Reading a nanobody interface on a DksA C4-type domain-containing protein

The nanobody covers a mostly helical surface of its target, a DksA C4-type domain-containing protein. A cluster of tryptophans forms one part of this surface and a helix rich in aspartates forms another, with a loop bearing a glutamate and a leucine nearby. All structures and binding outcomes described here are computed predictions, and none comes from an experiment.

Target sequence: MSEPGILLTARALVLHDLAARGFDDAVTVSALEDAVAERQWWLDQWPDGAEHIAGLVAQDMQDRLTDSGVRWPRCTACDDLNDHELRIEPELGPDPHWVCERAGISVSRLGQLT

Starting nanobody: QVQLVESGGGMVQPGGSLRLSCAASGFTFSSYAMSWVRRAPGKGPEWVSTISSDGSSTSYADSVKGRFTISRDNAKNTLYLQMNSLKPEDTALYYCTATRRFSSSLLYPRATYWGQGTQVTVSS

Co-folded model of the target and the binder:
Amino acid sequence: MSEPGILLTARALVLHDLAARGFDDAVTVSALEDAVAERQWWLDQWPDGAEHIAGLVAQDMQDRLTDSGVRWPRCTACDDLNDHELRIEPELGPDPHWVCERAGISVSRLGQLT
Amino acid sequence: QVQLVESGGGMVQPGGSLRLSCAASGFTFSSYAMSWVRRAPGKGPEWVSTISSDGSSTSYADSVKGRFTISRDNAKNTLYLQMNSLKPEDTALYYCTATRRFSSSLLYPRATYWGQGTQVTVSS
């Protein structure tokens, strides 16, 4: 997959999972576009990092949403009484998954959240 | 729009000093831990130093301990790196980075925001 295809794929996977939890408004989509653009610049500096891109864009969006007071994606897979979010695993590497750290389970691949 | 803009790079002789600055805007600076990361020609990124969001905790790579000092001014949204006793192996593009969430990968690409870098060249 070419570098433009890698960023477009990452955008599509992350957008899918944002929309799955109702975060597909224009402000959020614009933030995703910004995150993707920054990771395009980043990939140009470090081409060997291509396999990290999808997971990094997802984690960038988690950080940006936290700045707005939003936890995304909220875990619905366990019975923890405290609200918490899923985590990307591996943080760096191919085939990122959403993981519930509290229950120690993989919930879905990035891009397949329900 | 988030921006991290580094400045203060340049050419110095071995043993010299430089002070790098990073001006931050577009996010709540005081909520982020800040780091300096460098990339030498033909090499991957190397973590240099990190300072906690309130400035109370600092850490350094072994290669720069005792020579470099990281600091921040949250009132001015500015990160600093004082570099003393510079060596040719310190030659690199120096990036300012910001991280909100703790991560096992804090030192390498996990940081949320990256500046575009300022060049430091140590050569006679």

Residues are numbered sequentially along each chain, without an antibody numbering scheme. At the start, the binder's framework residues Arg39, Pro45, Tyr95 and Trp114 lie against the cluster of target Trp41, Trp42 and Trp46, while CDR1 and CDR3 meet the acidic helix. Each variant is made from the best design so far, called the baseline, and compared with it.

What happens when two CDR3 arginines are replaced through R100L and R110Y? The pair is predicted to be deleterious. In the baseline, binder Arg100 rests on target Thr66 and forms a salt bridge with Asp67, while binder Arg110 hydrogen-bonds to target Gln59 and pairs with Asp63. The variant cannot be placed reliably on the target. Losing positive charge beside the acidic helix is a plausible cause, though neither edit can be blamed alone.

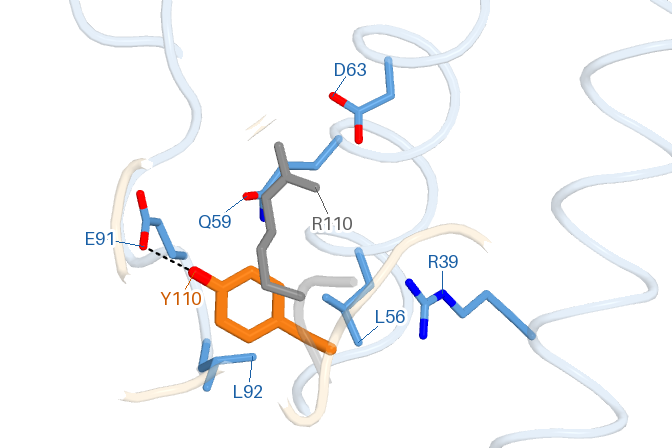
R110Y is shown with the old side chain in gray, the new one in orange, and target Arg39, Leu56, Gln59, Asp63, Glu91 and Leu92 in blue. Only one of the repeated predictions is pictured each time, with dashes for its possible hydrogen bonds; the text follows the consensus of the predictions, so the two can differ.

How does A111Y, further along CDR3, fare? It is predicted to be strongly deleterious. Binder Ala111 makes a backbone hydrogen bond to target Arg39, and with tyrosine there no dependable binding pose emerges. A large ring may keep this stretch of backbone from settling into place.

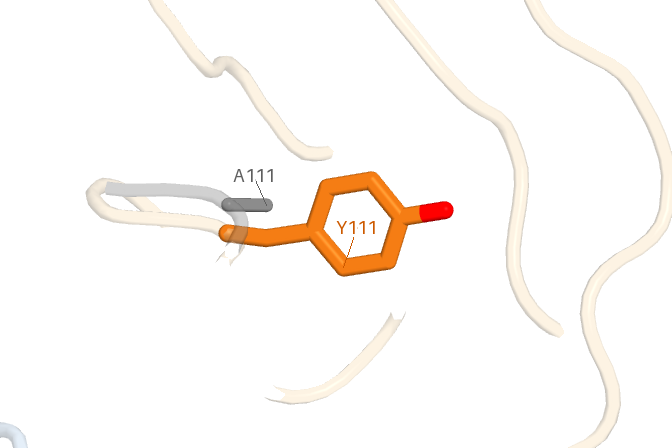
A111Y is shown, with no target residue near enough to draw.

What about an aliphatic side chain there, with A111I? This too is predicted to be strongly deleterious. The complex is too uncertain to tell whether the bond to target Arg39 survives. Since an aromatic and a branched replacement both do badly, the position probably needs a small residue.

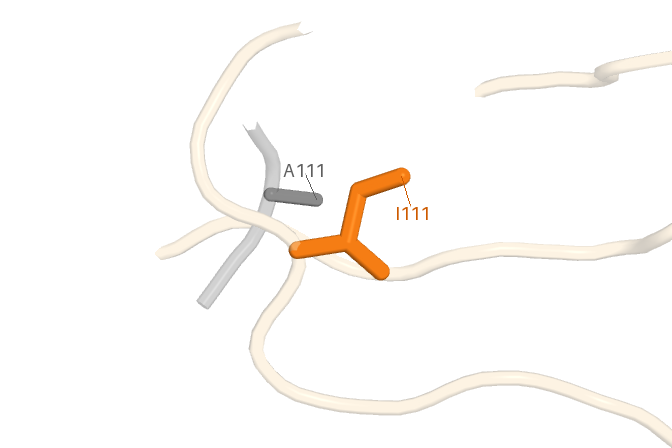
A111I is shown without target residues, as none lies close enough.

What does P109L do in CDR3? The edit is predicted to be beneficial, and this variant becomes the baseline. Leucine keeps the proline's backbone hydrogen bond to target Arg39 and its contact with Trp42, but gives up Leu92. Elsewhere, binder Arg110 gains a backbone hydrogen bond to target Arg39, and binder Tyr113 gains a hydrogen bond to target Asp67. Removing the rigid proline ring may let the loop adjust while keeping a nonpolar group against the tryptophan.

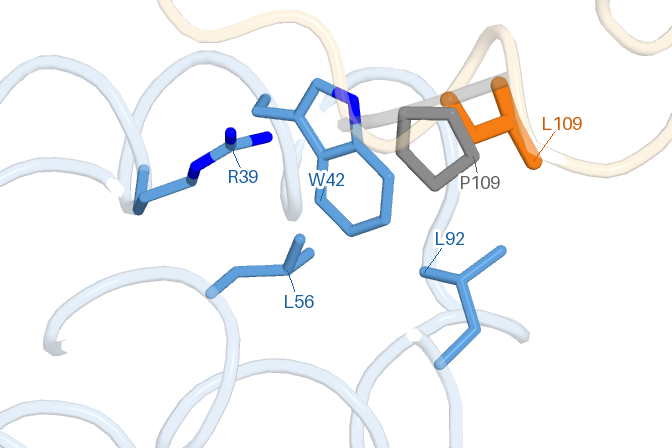
P109L appears with target Arg39, Trp42, Leu56 and Leu92.

How does a charge at the same position, L109K, compare? It is predicted to be deleterious. The lysine lies against target Leu92 instead of Trp42, and its backbone hydrogen bond moves from target Arg39 to Trp42. A charged side chain seems a poorer partner than leucine for the tryptophan's face.

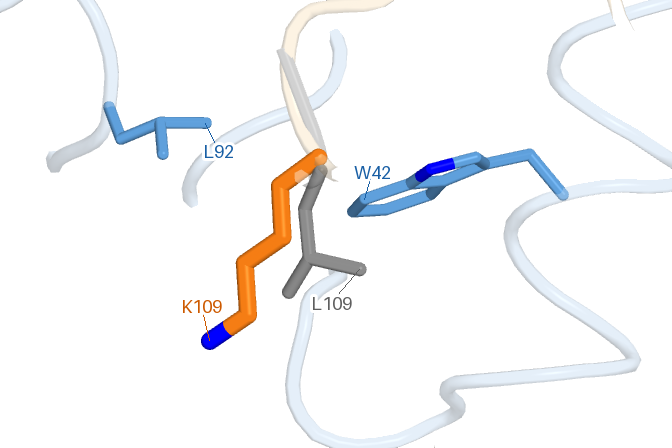
L109K is drawn beside target Trp42 and Leu92.

And a ring, with L109Y? The prediction is neutral, so leucine stays. Tyrosine keeps the backbone bond to target Arg39 and touches both Trp42 and Leu92, although binder Tyr113 loses its hydrogen bond to target Asp67. Either a nonpolar chain or an aromatic ring appears able to cover the tryptophan.

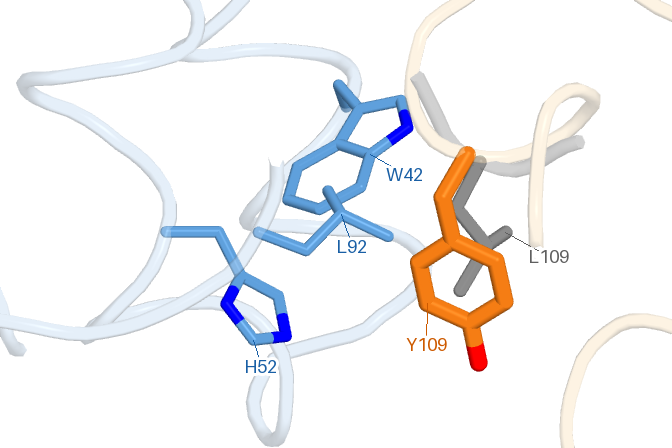
L109Y is shown with target Trp42, His52 and Leu92.

What follows from R110N, next door? The edit is predicted to be neutral and is not kept. Binder Arg110 contacts target Leu56, hydrogen-bonds to Gln59 and Arg39, and forms a salt bridge with Asp63, whereas asparagine only grazes this area. The contacts do not explain why so much can go at no apparent cost, a reminder that a well-connected residue need not be essential.

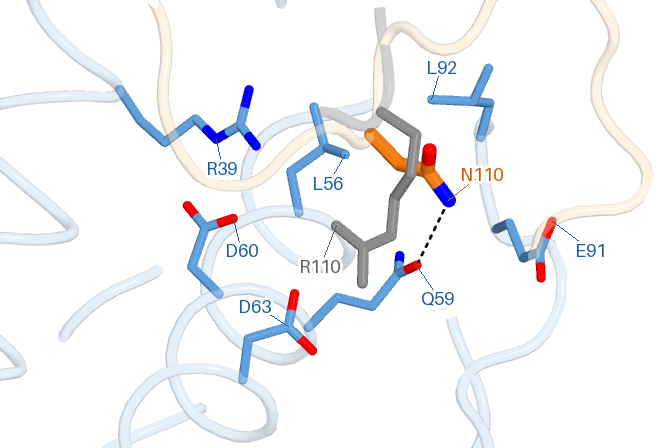
R110N sits among target Arg39, Leu56, Gln59, Asp60, Asp63, Glu91 and Leu92.

What does Y32R do in CDR1, opposite the acidic helix? It is predicted to be deleterious. Binder Tyr32 lies against target Asp67 and hydrogen-bonds to it. The new arginine forms salt bridges with target Asp63 and Asp67, but binder Arg100 moves from target Thr66 and Asp67 to Asp63 and Glu85. Binder Arg101 loses its bridge to that glutamate, and binder Arg110 comes near the like charge of target Arg87. The added arginine may be competing for partners that are already taken.

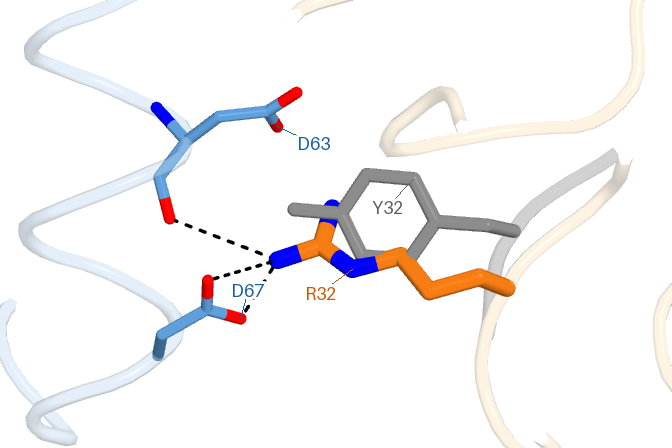
Y32R is drawn with target Asp63 and Asp67.

How do R101S and Y113N fare together in CDR3? The combination is predicted to be strongly deleterious, and it yields no trustworthy pose. In the baseline, binder Arg101 hydrogen-bonds to target Gln62 and pairs with Asp63 and Glu85, while binder Tyr113 rests on target Arg64 and bonds to Asp67. The shorter side chains probably cannot reach these partners, but this variant does not separate the two effects.

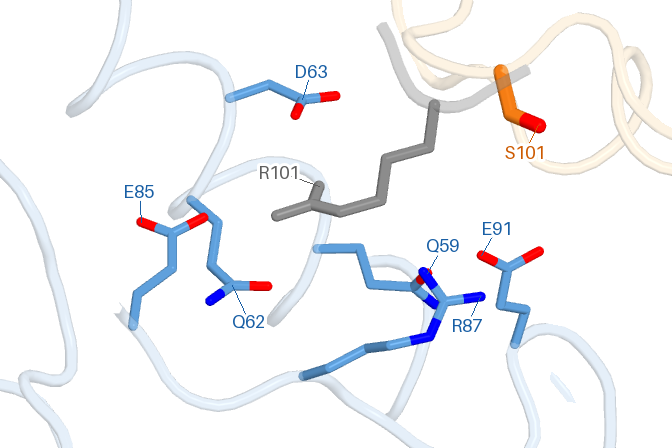
R101S is overlaid on the earlier pose, with target Gln59, Gln62, Asp63, Glu85, Arg87 and Glu91.

What about a small polar residue in CDR1, through Y32N? A strongly deleterious effect is predicted. The tyrosine that met target Asp67 is gone, and the binder's placement becomes uncertain. Asparagine can donate a hydrogen bond, but it may lack the necessary reach and packing surface.

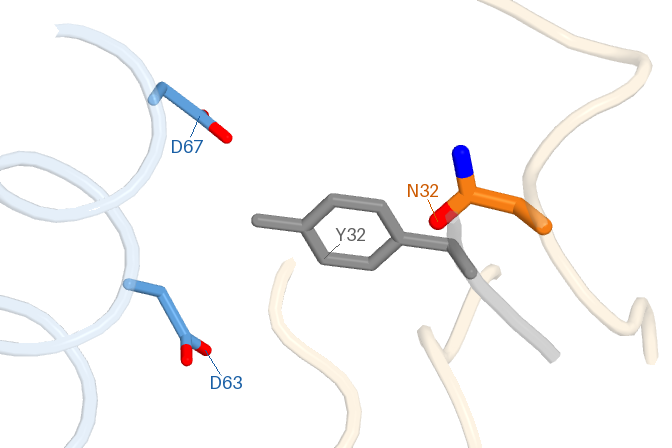
Y32N appears beside target Asp63 and Asp67.

What happens with Y113G? It is predicted to be strongly deleterious, with no reliable model of the complex. Glycine has no side chain to lie on target Arg64 or bond to Asp67 as the tyrosine does, and it may also loosen the end of CDR3.

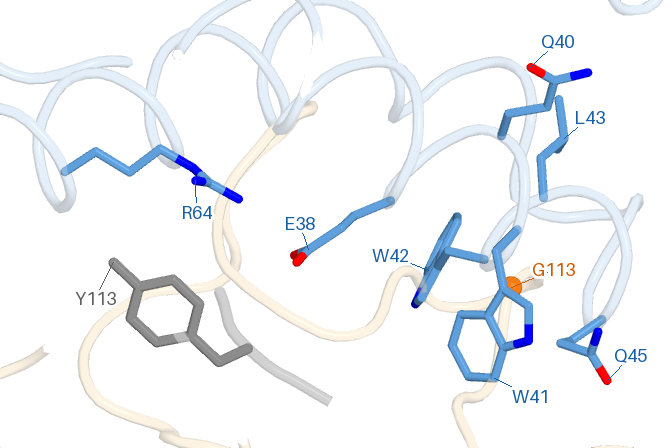
Y113G is laid onto the earlier pose, with target residues including Glu38, Trp41, Trp42 and Arg64.

What comes of pairing T99S with S103Y in CDR3? Together they are predicted to be beneficial, and both enter the baseline. Binder position 99 has no stable target contact before or after, and position 103 only brushes target Glu91 in either form. Binder Arg101 even loses its salt bridge to target Glu85, and binder Leu109 and Arg110 lose their backbone bonds to target Arg39. The contacts do not account for the gain, and neither edit can take sole credit.

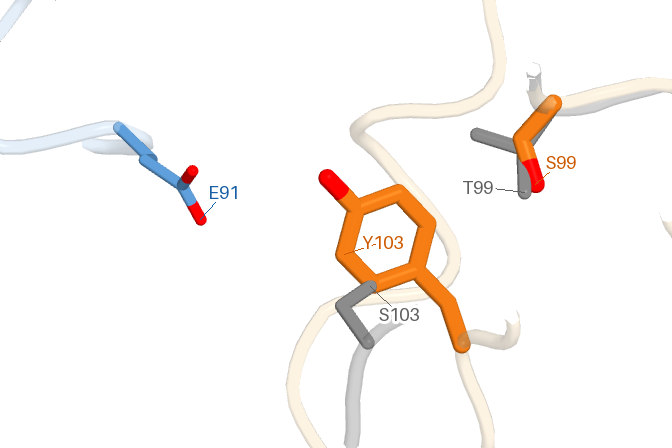
S103Y and T99S are shown with target Glu91, the old binder laid onto the new pose.

How does this baseline respond to Y113Q? The edit is predicted to be strongly deleterious. Binder Tyr113 now makes only glancing contact with target Glu38, Arg64 and Asp67, yet glutamine leaves the complex without a dependable pose. The ring may help shape the loop in a way that its light contacts do not reveal.

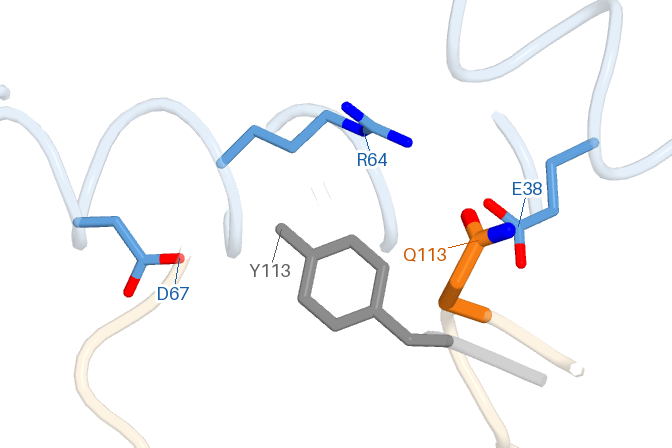
Y113Q is overlaid on the earlier pose near target Glu38, Arg64 and Asp67.

What does removing a single hydroxyl with Y32F do? This is predicted to be strongly deleterious. Phenylalanine keeps the ring but cannot make the tyrosine's hydrogen bond to target Asp67, and the binder can no longer be positioned with confidence. That suggests an important role for the hydroxyl.

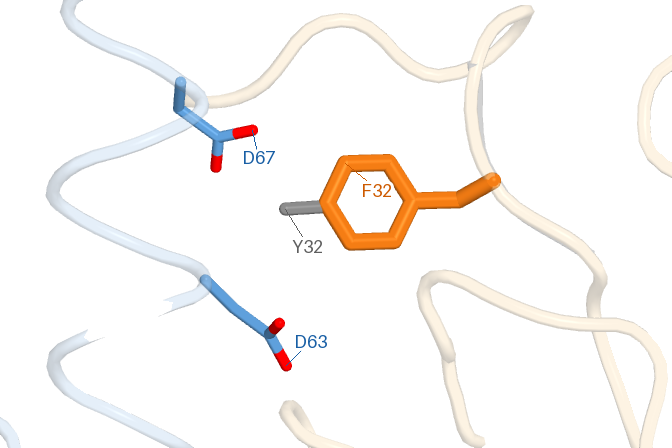
Y32F is laid onto the earlier pose beside target Asp63 and Asp67.

And Y32L? Leucine is predicted to be deleterious. It loses the hold on target Asp67 and finds no lasting contact of its own, although binder Arg110 gains contact with target Leu56. Tyrosine outranks every replacement tried here, probably by combining packing with a well-placed hydrogen bond. The contacts leave open why leucine costs less than phenylalanine.

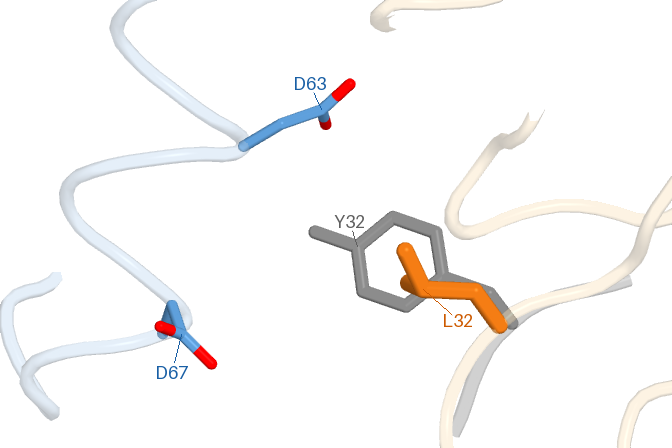
Y32L is shown with target Asp63 and Asp67.

How does a positive charge at the end of CDR3, Y113R, fare? It is predicted to be strongly deleterious. The tyrosine sits lightly against target Glu38, Arg64 and Asp67, and despite those nearby acids the arginine variant has no credible pose. As with glycine and glutamine, loss of the tyrosine ring is a plausible cause.

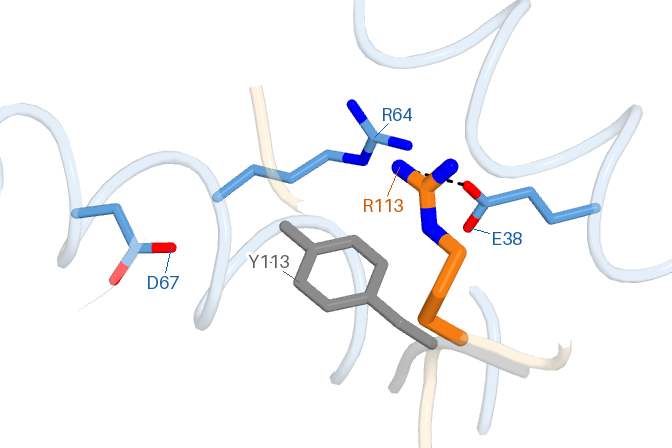
Y113R is drawn with target Glu38, Arg64 and Asp67.

What does L107H change in the middle of CDR3? The effect is predicted to be neutral, and the baseline keeps leucine. Both side chains lie against target Leu92, which suggests some tolerance here. Binder Arg110 gains a backbone bond to target Arg39 and contact with Leu56, with no evident benefit.

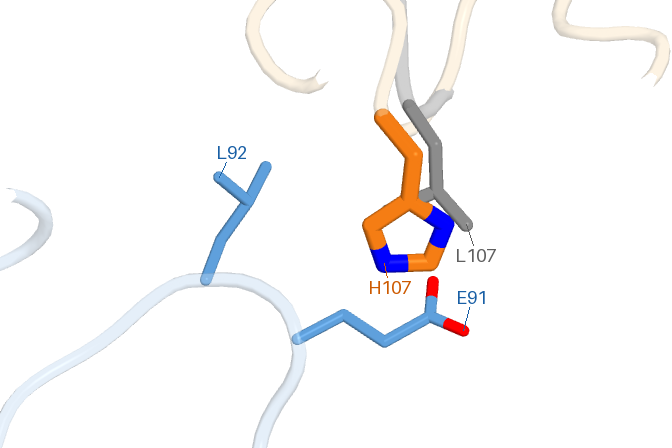
L107H appears with target Glu91 and Leu92.

What happens when S105E puts a negative charge in CDR3? It is predicted to be strongly beneficial and is carried into the baseline. Neither serine nor glutamate holds a steady contact with the target. Binder Arg110 regains its backbone bond to target Arg39 and its contact with Leu56, but the same changes accompany the neutral L107H, so they do not explain the gain. An effect on loop shape or overall charge balance is possible.

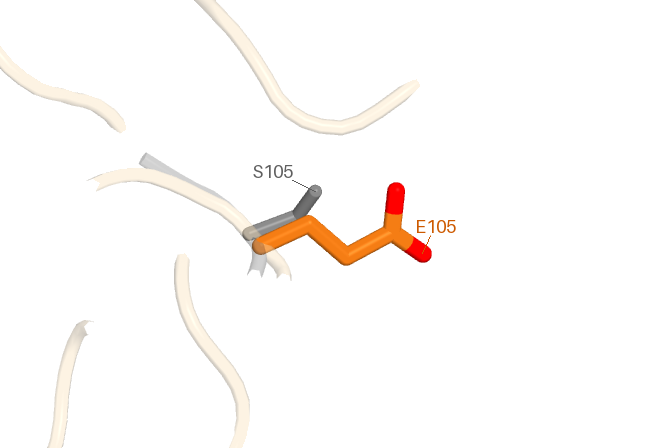
S105E is shown, with no target residue within drawing distance.

How does the neighbouring edit L106Y compare? It is predicted to be deleterious, so leucine remains. Either residue only skims target Leu92, but in the variant binder Thr112 stops packing against target Asp63. The larger ring may shift the loop enough to disturb a contact further along.

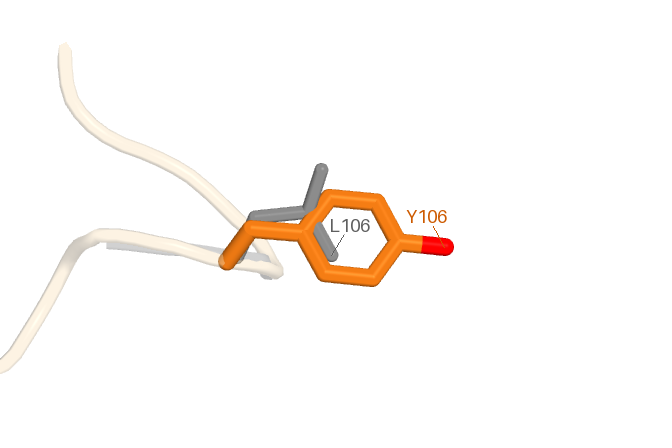
L106Y is drawn alone, as no target residue is close enough.

The best design overall carries T99S, S103Y, S105E and P109L. It is predicted to be far better than the starting nanobody, and its interface is modelled with confidence.

Final sequence: QVQLVESGGGMVQPGGSLRLSCAASGFTFSSYAMSWVRRAPGKGPEWVSTISSDGSSTSYADSVKGRFTISRDNAKNTLYLQMNSLKPEDTALYYCTASRRFYSELLYLRATYWGQGTQVTVSS

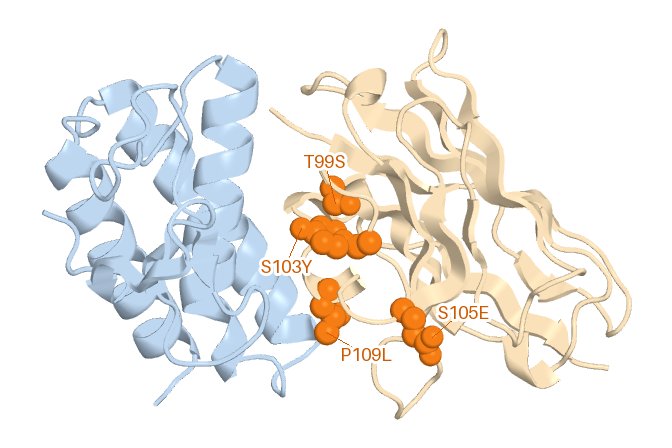
The whole final complex is shown with the target in pale blue, the binder in pale orange, and the side chains that differ from the start as orange spheres.

Against this target, the predictions favor a binder that covers both the tryptophan cluster and the acidic helix. Binder Arg39, Pro45, Tyr95 and Trp114 cover the cluster, although no variant tests them. At the helix, the clearest preferences are for tyrosine at binder positions 32 and 113, both of which hydrogen-bond to target Asp67 in the final model. Binder Arg100 pairs with that same aspartate, and binder Arg110 and Thr112 engage target Asp63, though asparagine at 110 does about as well. Binder Arg101 and Tyr103 end up meeting target Glu91.

Elsewhere in CDR3, the predictions favor a small residue at 111, leucine or tyrosine at 109 against target Trp42, and leucine or histidine at 107 against target Leu92. They also favor glutamate at 105 and the pairing of Ser99 with Tyr103, for reasons the contacts leave unclear. They argue against replacing binder Tyr32 or Tyr113, even with an arginine that might seem suited to an acidic surface, and against bulk at 111, proline or lysine at 109, and tyrosine at 106.